Q: The target is a BolA family transcriptional regulator from a Rickettsiales bacterium: MLEKKRIEEILNISFAPSFLQVIDNSKDHEGHVGVKGNHGETHFYIKMNSDLFKQLNKVQMHQKVYTVLKEEFDRGLHAVQLDLN

The starting binder is a nanobody: QVQLVESGGGLVQPGGSLRLSCAASGFTISDYVMGWFRQDPGKEREFVAALRSSYGLTAYADSVKGRFTISRDNAKNTLYLQMNNPKPEDTAVYYCARLSDVFPVRDPYGYDYWGQGTQVTVSS

Predicted complex (target, then binder):
């Protein structure tokens, strides 16, 4: 929850998106989900539309998202699935 | 040409308040992320606050959260930093700056235009 909220705040100020959806999929990537508690990799799905992506290809869009989320990766974010337009 | 001019610095007592202004010319602040940074002599610039003016979206350093407020007046093309309950640790030169591209708003290397700074001194 706190990681999700931080990610949303970062993306909002950085991209001013017209649409933003951030889903915490970390439970889907645990080896044995729910038996001994929640432990595993932090994974988020991000769908985002932003006028700042106009004129950019997919690689460029992804690179900008990774750039603004660098501190979150440093603090333990493992992976993101991106759907950017 | 782009210009940023800070004002409103000075001496303030702990627990008081002070408002800094940053008058912008040559561009419209509502089109950009604008930031406040501060610097002690011989140290790197430290992030204080950022605002995407057209959407009212803000970010703050943990050390100032709840005490400082970034705001703007788009009609005056002016950015503000309201400093409530300042502490001696807040003593620094304060700079306003404009973010040039999509970049981490807390990182000073993403900012392409800077004001000349205004000194804030919080008495001990």
């Amino acid at each position: 929850m706190l990681e999700k909220k931080r990610i949303e705040e970062i993306l909002n100020i950085s991209f001013a998106p017209s649409f933003l959806q951030v889903i915490d999929n970390s439970k889907d990537h645990e080896g044995h989900v729910g038996v001994k508690g929640n432990h595993g990799e932090t994974h988020f799905y991000i769908k985002m539309n932003s006028d700042l992506f106009k004129q950019l290809n997919k690689v460029q869009m992804h690179q900008k998202v990774y750039t603004v989320l660098k501190e979150e990766f440093d603090r333990g974010l493992h992976a993101v699935q991106l759907d950017l337009n | 040409q782009v210009q940023l001019v800070e004002s409103g610095g000075g001496l303030v007592q702990p627990g008081g308040s002070l408002r800094l202004s940053c008058a912008a010319s040559g561009f419209t602040i509502s089109d950009y992320v604008m930031g406040w940074f501060r610097q002690d002599p011989g140290k790197e610039r430290e992030f204080v606050a950022a605002l995407r003016s057209s959407y009212g979206l803000t970010a703050y350093a943990d050390s100032v959260k709840g005490r400082f407020t970034i705001s703007r007046d788009n009609a005056k093309n002016t950015l503000y930093l309201q400093m409530n309950n300042p502490k001696p640790e807040d003593t620094a030169v304060y700079y306003c700056a404009r973010l040039s591209d999509v970049f981490p708003v807390r990182d000073p290397y993403g900012y392409d235009y800077w004001g000349q700074g205004t000194q804030v001194t919080v008495s001990s």

How does it sit?

A: Numbering runs sequentially along each chain, without an antibody scheme. In the binder's CDR2, Arg52 hydrogen-bonds to the backbone of target Ile13 and Ser14, Arg52 and Tyr55 rest on the loop residue Ala16, and Leu57 lies against Asn12 and Ile13. In CDR3, Asp101 forms a salt bridge with target Lys64, while residues 102 to 105 cover the helical residues Ile13, Phe15, Lys64, Thr67 and Val68. All structures and outcomes here come from computation, not experiment.

Q: Binder Arg106, in CDR3, grazes target Glu71. Suppose Arg106Pro is introduced. What happens to binding?

A: It is predicted to weaken, so the starting design remains the parent, the best so far on which each variant is built. No reliable pose emerges. Proline may constrain the loop awkwardly, and it removes a positive charge near Glu71.

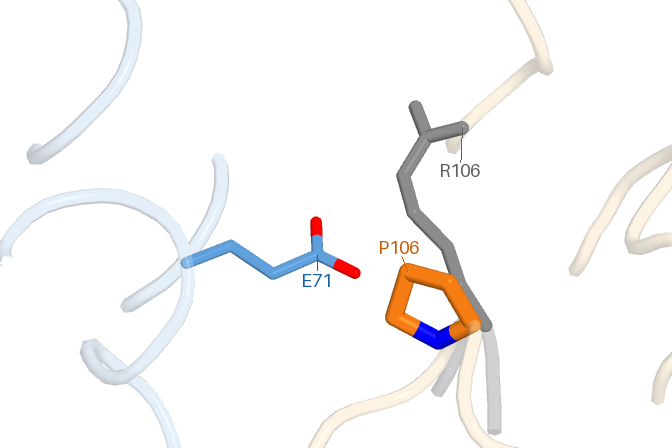
Arg106Pro is shown near target Glu71, with the old side chain gray, the new one orange and target residues blue. These views use one predicted model apiece and draw its polar contacts as dashes; the description keeps to bonds found in a majority of the models.

Q: Binder Leu51 in CDR2 brushes target Ile13, and Asp101 pairs with Lys64. If Leu51Phe/Asp101Arg is made, does binding suffer?

A: Yes, predicted binding suffers badly, and the binder has no clear placement. Arginine would face Lys64 with a like charge, a plausible cause, though the bulkier Phe51 may contribute.

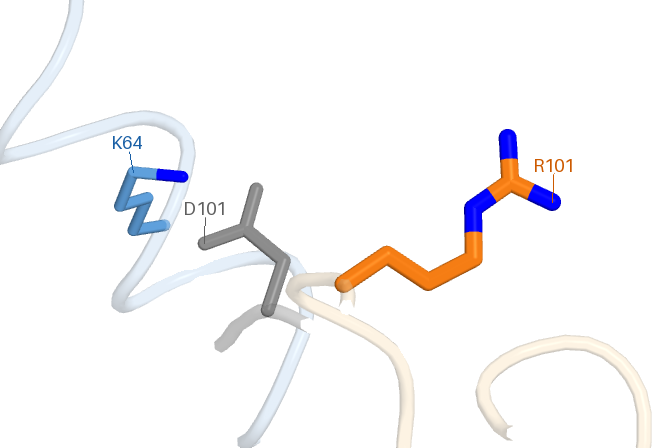
Asp101Arg is shown with target Lys64, overlaid on the parent's pose.

Q: Binder Val105 rests on target Ile13. So if I introduce Val105Gly, does binding go down?

A: Yes, it drops sharply in the prediction, leaving no dependable pose. Glycine probably uncovers the hydrophobic Ile13 and loosens CDR3.

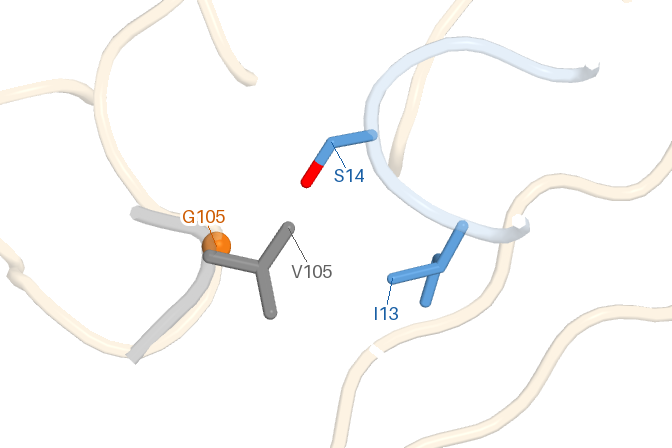
Val105Gly is shown with target Ile13 and Ser14, overlaid on the parent's pose.

Q: Binder Leu57 lies against target Asn12 and Ile13. How would Leu57Tyr change the interaction?

A: It is predicted to strengthen it greatly, and this variant becomes the parent. Tyrosine touches the same residues, so the gain may come from a broad, flat ring covering that helix surface better.

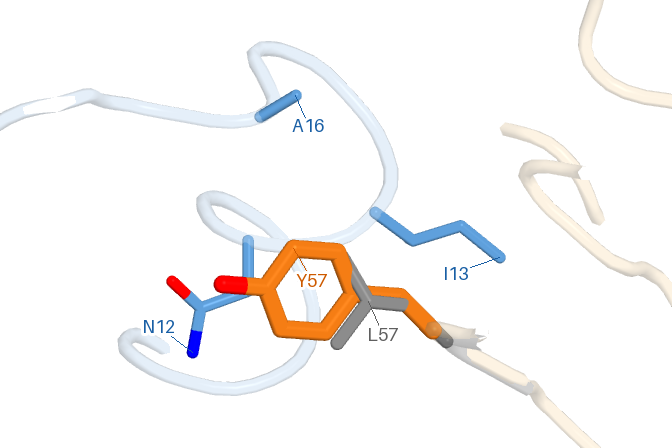
Leu57Tyr is shown with target Asn12, Ile13 and Ala16.

Q: Binder Tyr57 now covers target Asn12 and Ile13, and Phe103 sits on Thr67. Does Tyr57Gly/Phe103Leu make a better or a worse binder?

A: A much worse one, by prediction, with no convincing pose. Both loops lose an aromatic ring and presumably some packing, but the two effects cannot be separated.

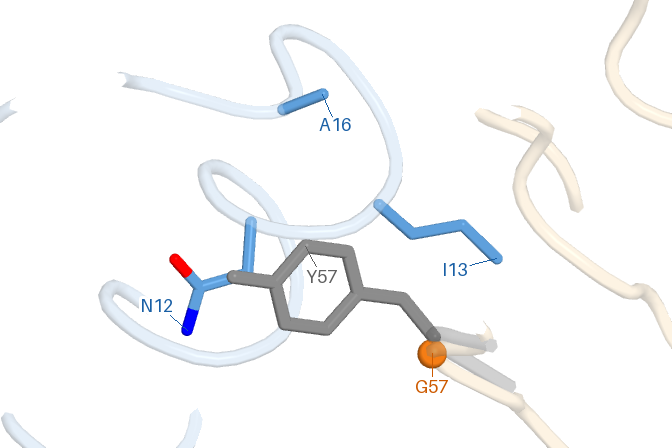
Tyr57Gly is shown with target Asn12, Ile13 and Ala16, overlaid on the parent's pose.

Q: Binder Ala50, at the start of CDR2, only skims target Ile13. Suppose Ala50Pro goes in. What happens?

A: Binding would probably weaken a great deal, and the model cannot place the binder with confidence. Proline lacks a backbone amide hydrogen and may distort the strand leading into CDR2.

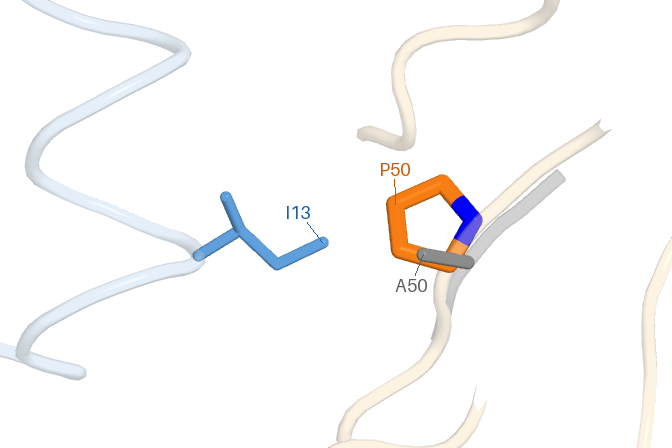
Ala50Pro is shown with target Ile13, overlaid on the parent's pose.

Q: Binder Tyr55 leans on target Ala16, and Phe103 on Thr67. If Tyr55Arg/Phe103Tyr is made, does binding suffer?

A: No, predicted binding improves, and both swaps enter the parent. Arg55 keeps the Ala16 contact and hydrogen-bonds to the backbone of Ala16 and Pro17, while Tyr103 stays on Thr67. Arginine suits exposed loop carbonyls, which could explain the gain, though neither swap is tested alone. In this design, binder Tyr57 also reaches Ala16, and Arg52 packs against Ile13.

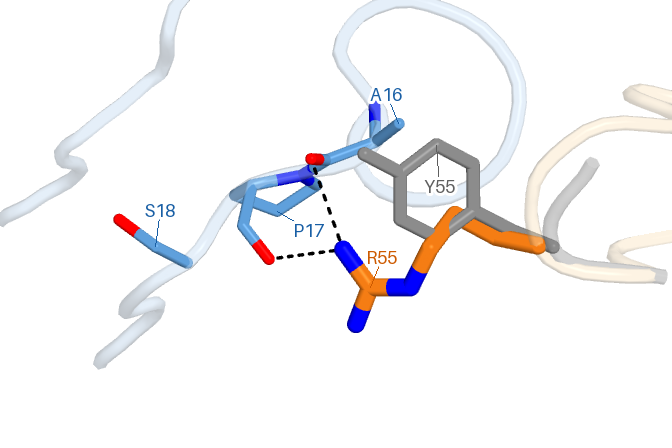
Tyr55Arg is shown with target Ala16, Pro17 and Ser18.

Q: Binder Tyr57 spans target Asn12, Ile13 and Ala16, and Tyr103 meets Thr67. So if I introduce Tyr57Leu/Tyr103Phe, does binding go down?

A: Yes, computed binding falls steeply. Leu57 keeps Asn12 and Ile13 but misses Ala16, while Phe103 still meets Thr67. Position 57 is the likelier cause, since this reverses a swap that helps on its own.

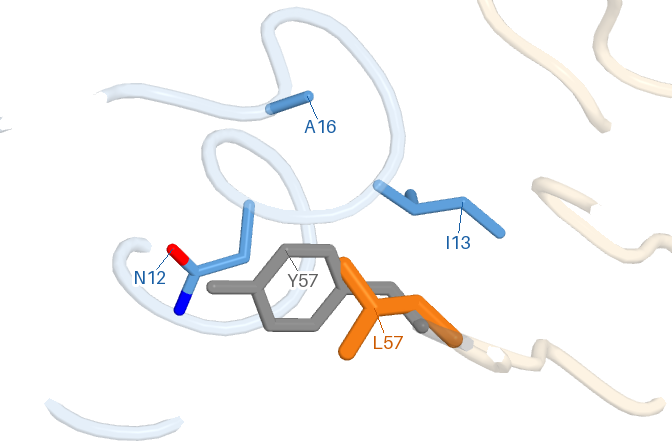
Tyr57Leu is shown with target Asn12, Ile13 and Ala16.

Q: Binder Arg52 bonds to the backbone of target Ile13 and Ser14 and packs against Ile13 and Ala16, while Arg106 grazes Glu71. How would Arg52Phe/Arg106Leu change the interaction?

A: It is expected to weaken it severely, and no trustworthy pose results. Phenylalanine's side chain cannot donate those hydrogen bonds, a likely cost, although losing the charge at 106 may matter too.

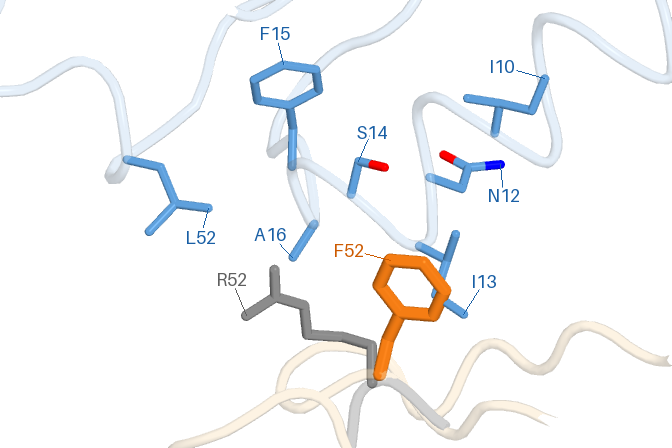
Arg52Phe is shown with target Ile10, Asn12, Ile13, Ser14, Phe15, Ala16 and Leu52, overlaid on the parent's pose.

Q: Binder Leu51 brushes target Ile13, and Val105 presses against it. Is Leu51Tyr/Val105Leu a better or a worse binder?

A: A far worse one in the model. Both new residues keep those contacts, and binder Val33 joins them on Ile13. However, Arg55 loses its hydrogen bond to target Ala16, and Tyr103 its packing on Thr67. The added bulk may shift the binder enough to disturb both loops.

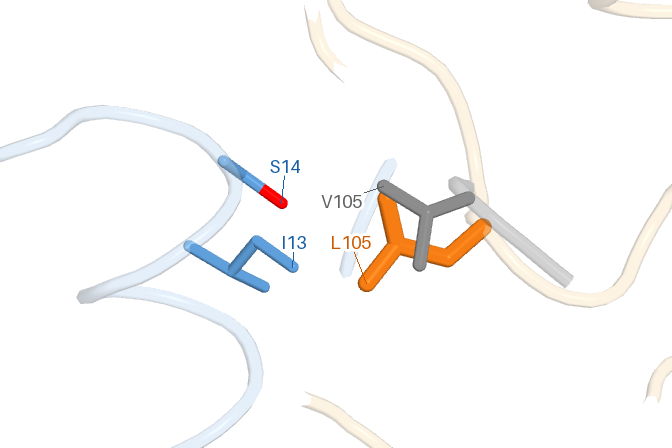
Val105Leu is shown with target Ile13 and Ser14.

Q: Binder Thr58 in CDR2 makes only glancing contact with target Ile13. Suppose Thr58Ser is introduced. What happens?

A: Probably little change at all, and the parent keeps threonine. Serine touches Ile13 just as lightly, suggesting that the missing methyl group does little at the interface.

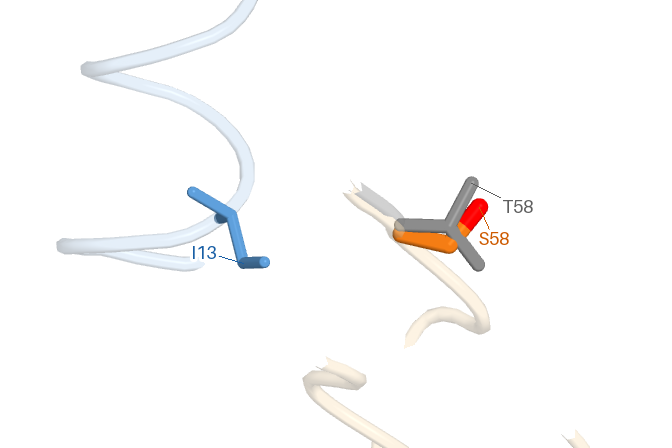
Thr58Ser is shown with target Ile13.

Q: Binder Tyr57 lies across target Asn12, Ile13 and Ala16. If Tyr57Ala is made, does binding suffer?

A: Yes, heavily, according to the prediction. Alanine still meets Asn12 and Ile13 but loses Ala16, and a new contact between binder Val33 and Ile13 does not compensate. This single swap suggests that the extent of the ring's coverage matters.

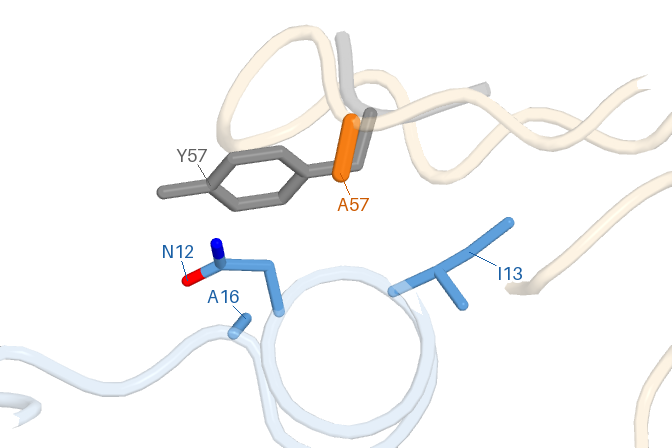
Tyr57Ala is shown with target Asn12, Ile13 and Ala16.

Q: Binder Ala50 sits just within reach of target Ile13. So if I introduce Ala50Trp, does binding go down?

A: Yes, predicted binding drops steeply, with no credible pose. There may be no room for tryptophan. Together with the proline result, this suggests that the position needs a small residue with an ordinary backbone.

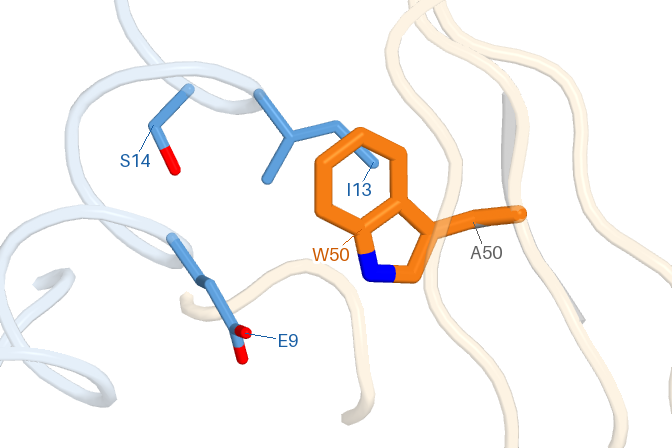
Ala50Trp is shown with target Glu9, Ile13 and Ser14, overlaid on the parent's pose.

Q: Binder Tyr57 and Val105 share target Ile13, with Tyr57 also on Asn12 and Ala16. How would Tyr57Lys/Val105Trp change the interaction?

A: It would weaken it greatly, the model suggests. Lys57 keeps Asn12 and Ile13 but not Ala16. Trp105 packs against Glu9, Ile10 and Ile13 and hydrogen-bonds to Ser14 and the Ile10 backbone. Those additions may fail to offset the lost tyrosine, or tryptophan may itself fit poorly.

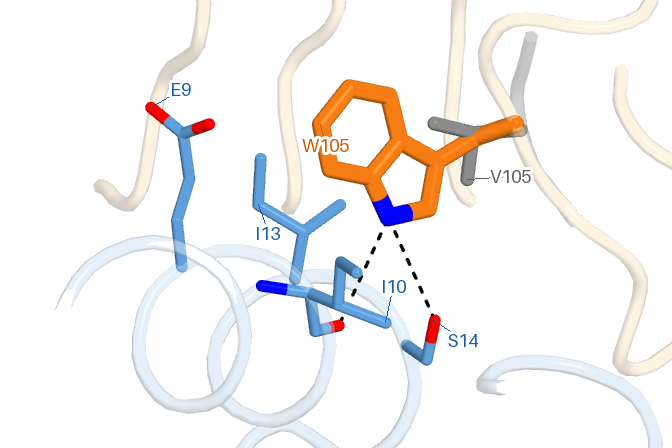
Val105Trp is shown with target Glu9, Ile10, Ile13 and Ser14.

Q: Binder Arg55 bonds to the backbone of target Ala16 and Pro17, beside Tyr57 on Asn12, Ile13 and Ala16. Does Arg55Gly/Tyr57Ile make a better or a worse binder?

A: A much worse one, as computed, and its position on the target is uncertain. Removing both the hydrogen-bonding side chain and the ring probably leaves CDR2 too little grip.

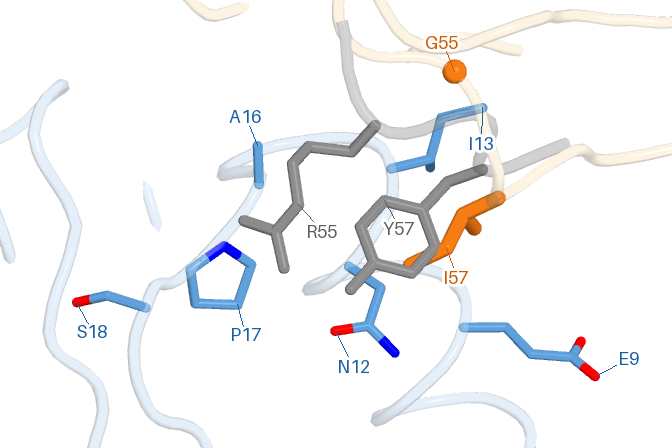
Arg55Gly/Tyr57Ile is shown with target Glu9, Asn12, Ile13, Ala16, Pro17 and Ser18, overlaid on the parent's pose.

Q: Binder Tyr57 covers target Asn12, Ile13 and Ala16, and Tyr103 covers Thr67. Suppose Tyr57Gln/Tyr103Thr is introduced. What happens?

A: Binding would likely weaken markedly. Gln57 retains only Asn12 and Ile13, Thr103 merely skims Ser14, Thr67 and Val68, and binder Arg52 stops packing on Ile13. These smaller polar side chains seem unable to replace the rings, though their separate costs are unknown.

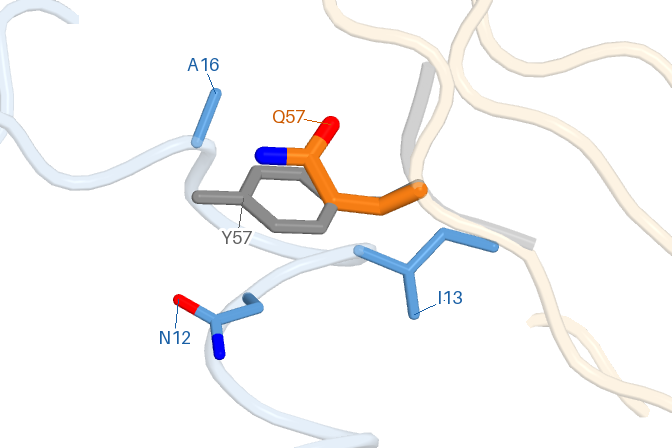
Tyr57Gln is shown with target Asn12, Ile13 and Ala16.

Q: Binder Ser53 in CDR2 and Tyr109 in CDR3 have no lasting contact with the target. If Ser53Val/Tyr109Asp is made, does binding suffer?

A: No, it is predicted to improve, and this becomes the parent. Neither new residue touches the target consistently, so the contacts do not explain the gain. An effect on loop shape is possible, but neither swap can be singled out.

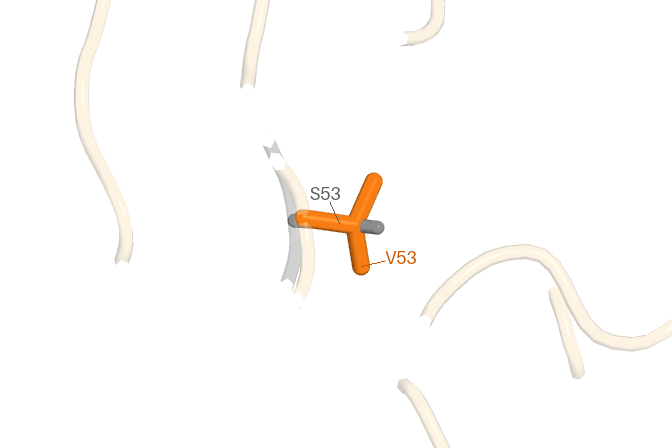
Ser53Val is shown with no target residue close enough to draw.

Q: Binder Val102 rests against target Phe15 and Lys64, and Tyr103 against Thr67. So if I introduce Val102Ile/Tyr103Phe, does binding go down?

A: No, predicted binding holds about steady, and the parent stays. Ile102 additionally reaches target Leu52, and Phe103 keeps Thr67. Unless the swaps offset each other, neither the extra carbon at 102 nor the hydroxyl at 103 matters much.

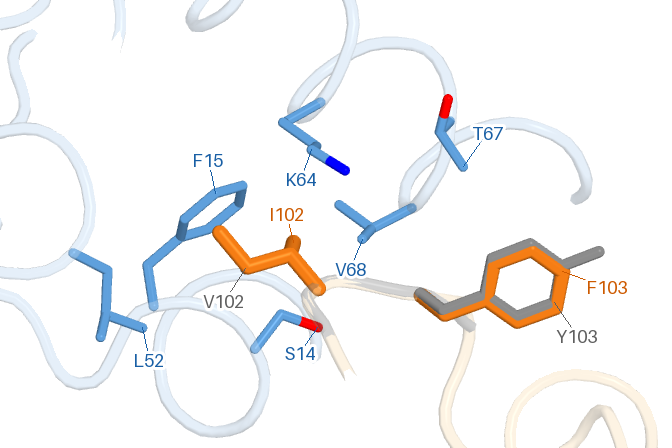
Val102Ile/Tyr103Phe is shown with target Ser14, Phe15, Leu52, Lys64, Thr67 and Val68.

Q: Which design is best overall?

A: The one carrying Ser53Val/Tyr55Arg/Leu57Tyr/Phe103Tyr/Tyr109Asp, which has a confidently modelled interface and is predicted to bind far better than the start: QVQLVESGGGLVQPGGSLRLSCAASGFTISDYVMGWFRQDPGKEREFVAALRVSRGYTAYADSVKGRFTISRDNAKNTLYLQMNNPKPEDTAVYYCARLSDVYPVRDPDGYDYWGQGTQVTVSS

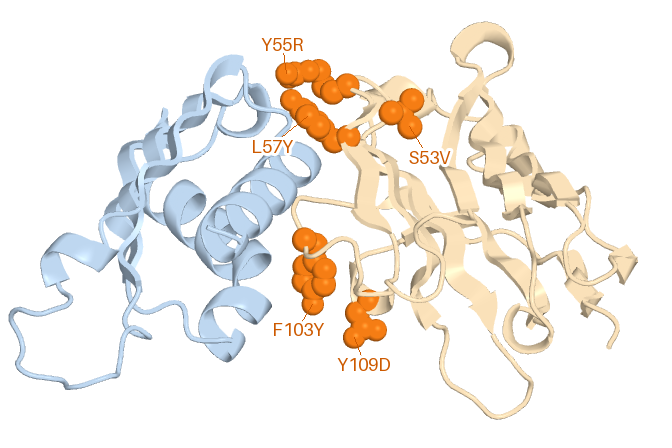
The final complex has the target in pale blue and the binder in pale orange, with side chains that differ from the start as orange spheres.

Q: What does this target want from a binder?

A: In CDR2, the predictions most clearly favor tyrosine at 57, over target Asn12 and Ile13. They also favor arginines at 52 and 55, hydrogen-bonding to the target backbone at Ile13 and Ser14 and at Ala16 and Pro17, respectively.

In CDR3, they favor Asp101 opposite target Lys64, valine or isoleucine at 102 against Phe15, and an aromatic ring at 103 on Thr67. Pro104, never varied, covers Thr67 and Val68, and the compact Val105 rests on Ile13. Val53 and Asp109 are favored as a pair, for reasons that remain unclear.

The predictions argue against replacing Tyr57, against proline at 50 or 106, tryptophan at 50 and glycine at 105. With less certainty, because these swaps come in pairs, they also disfavor added bulk at 51 or 105, loss of the CDR2 arginines, and a positive charge facing target Lys64.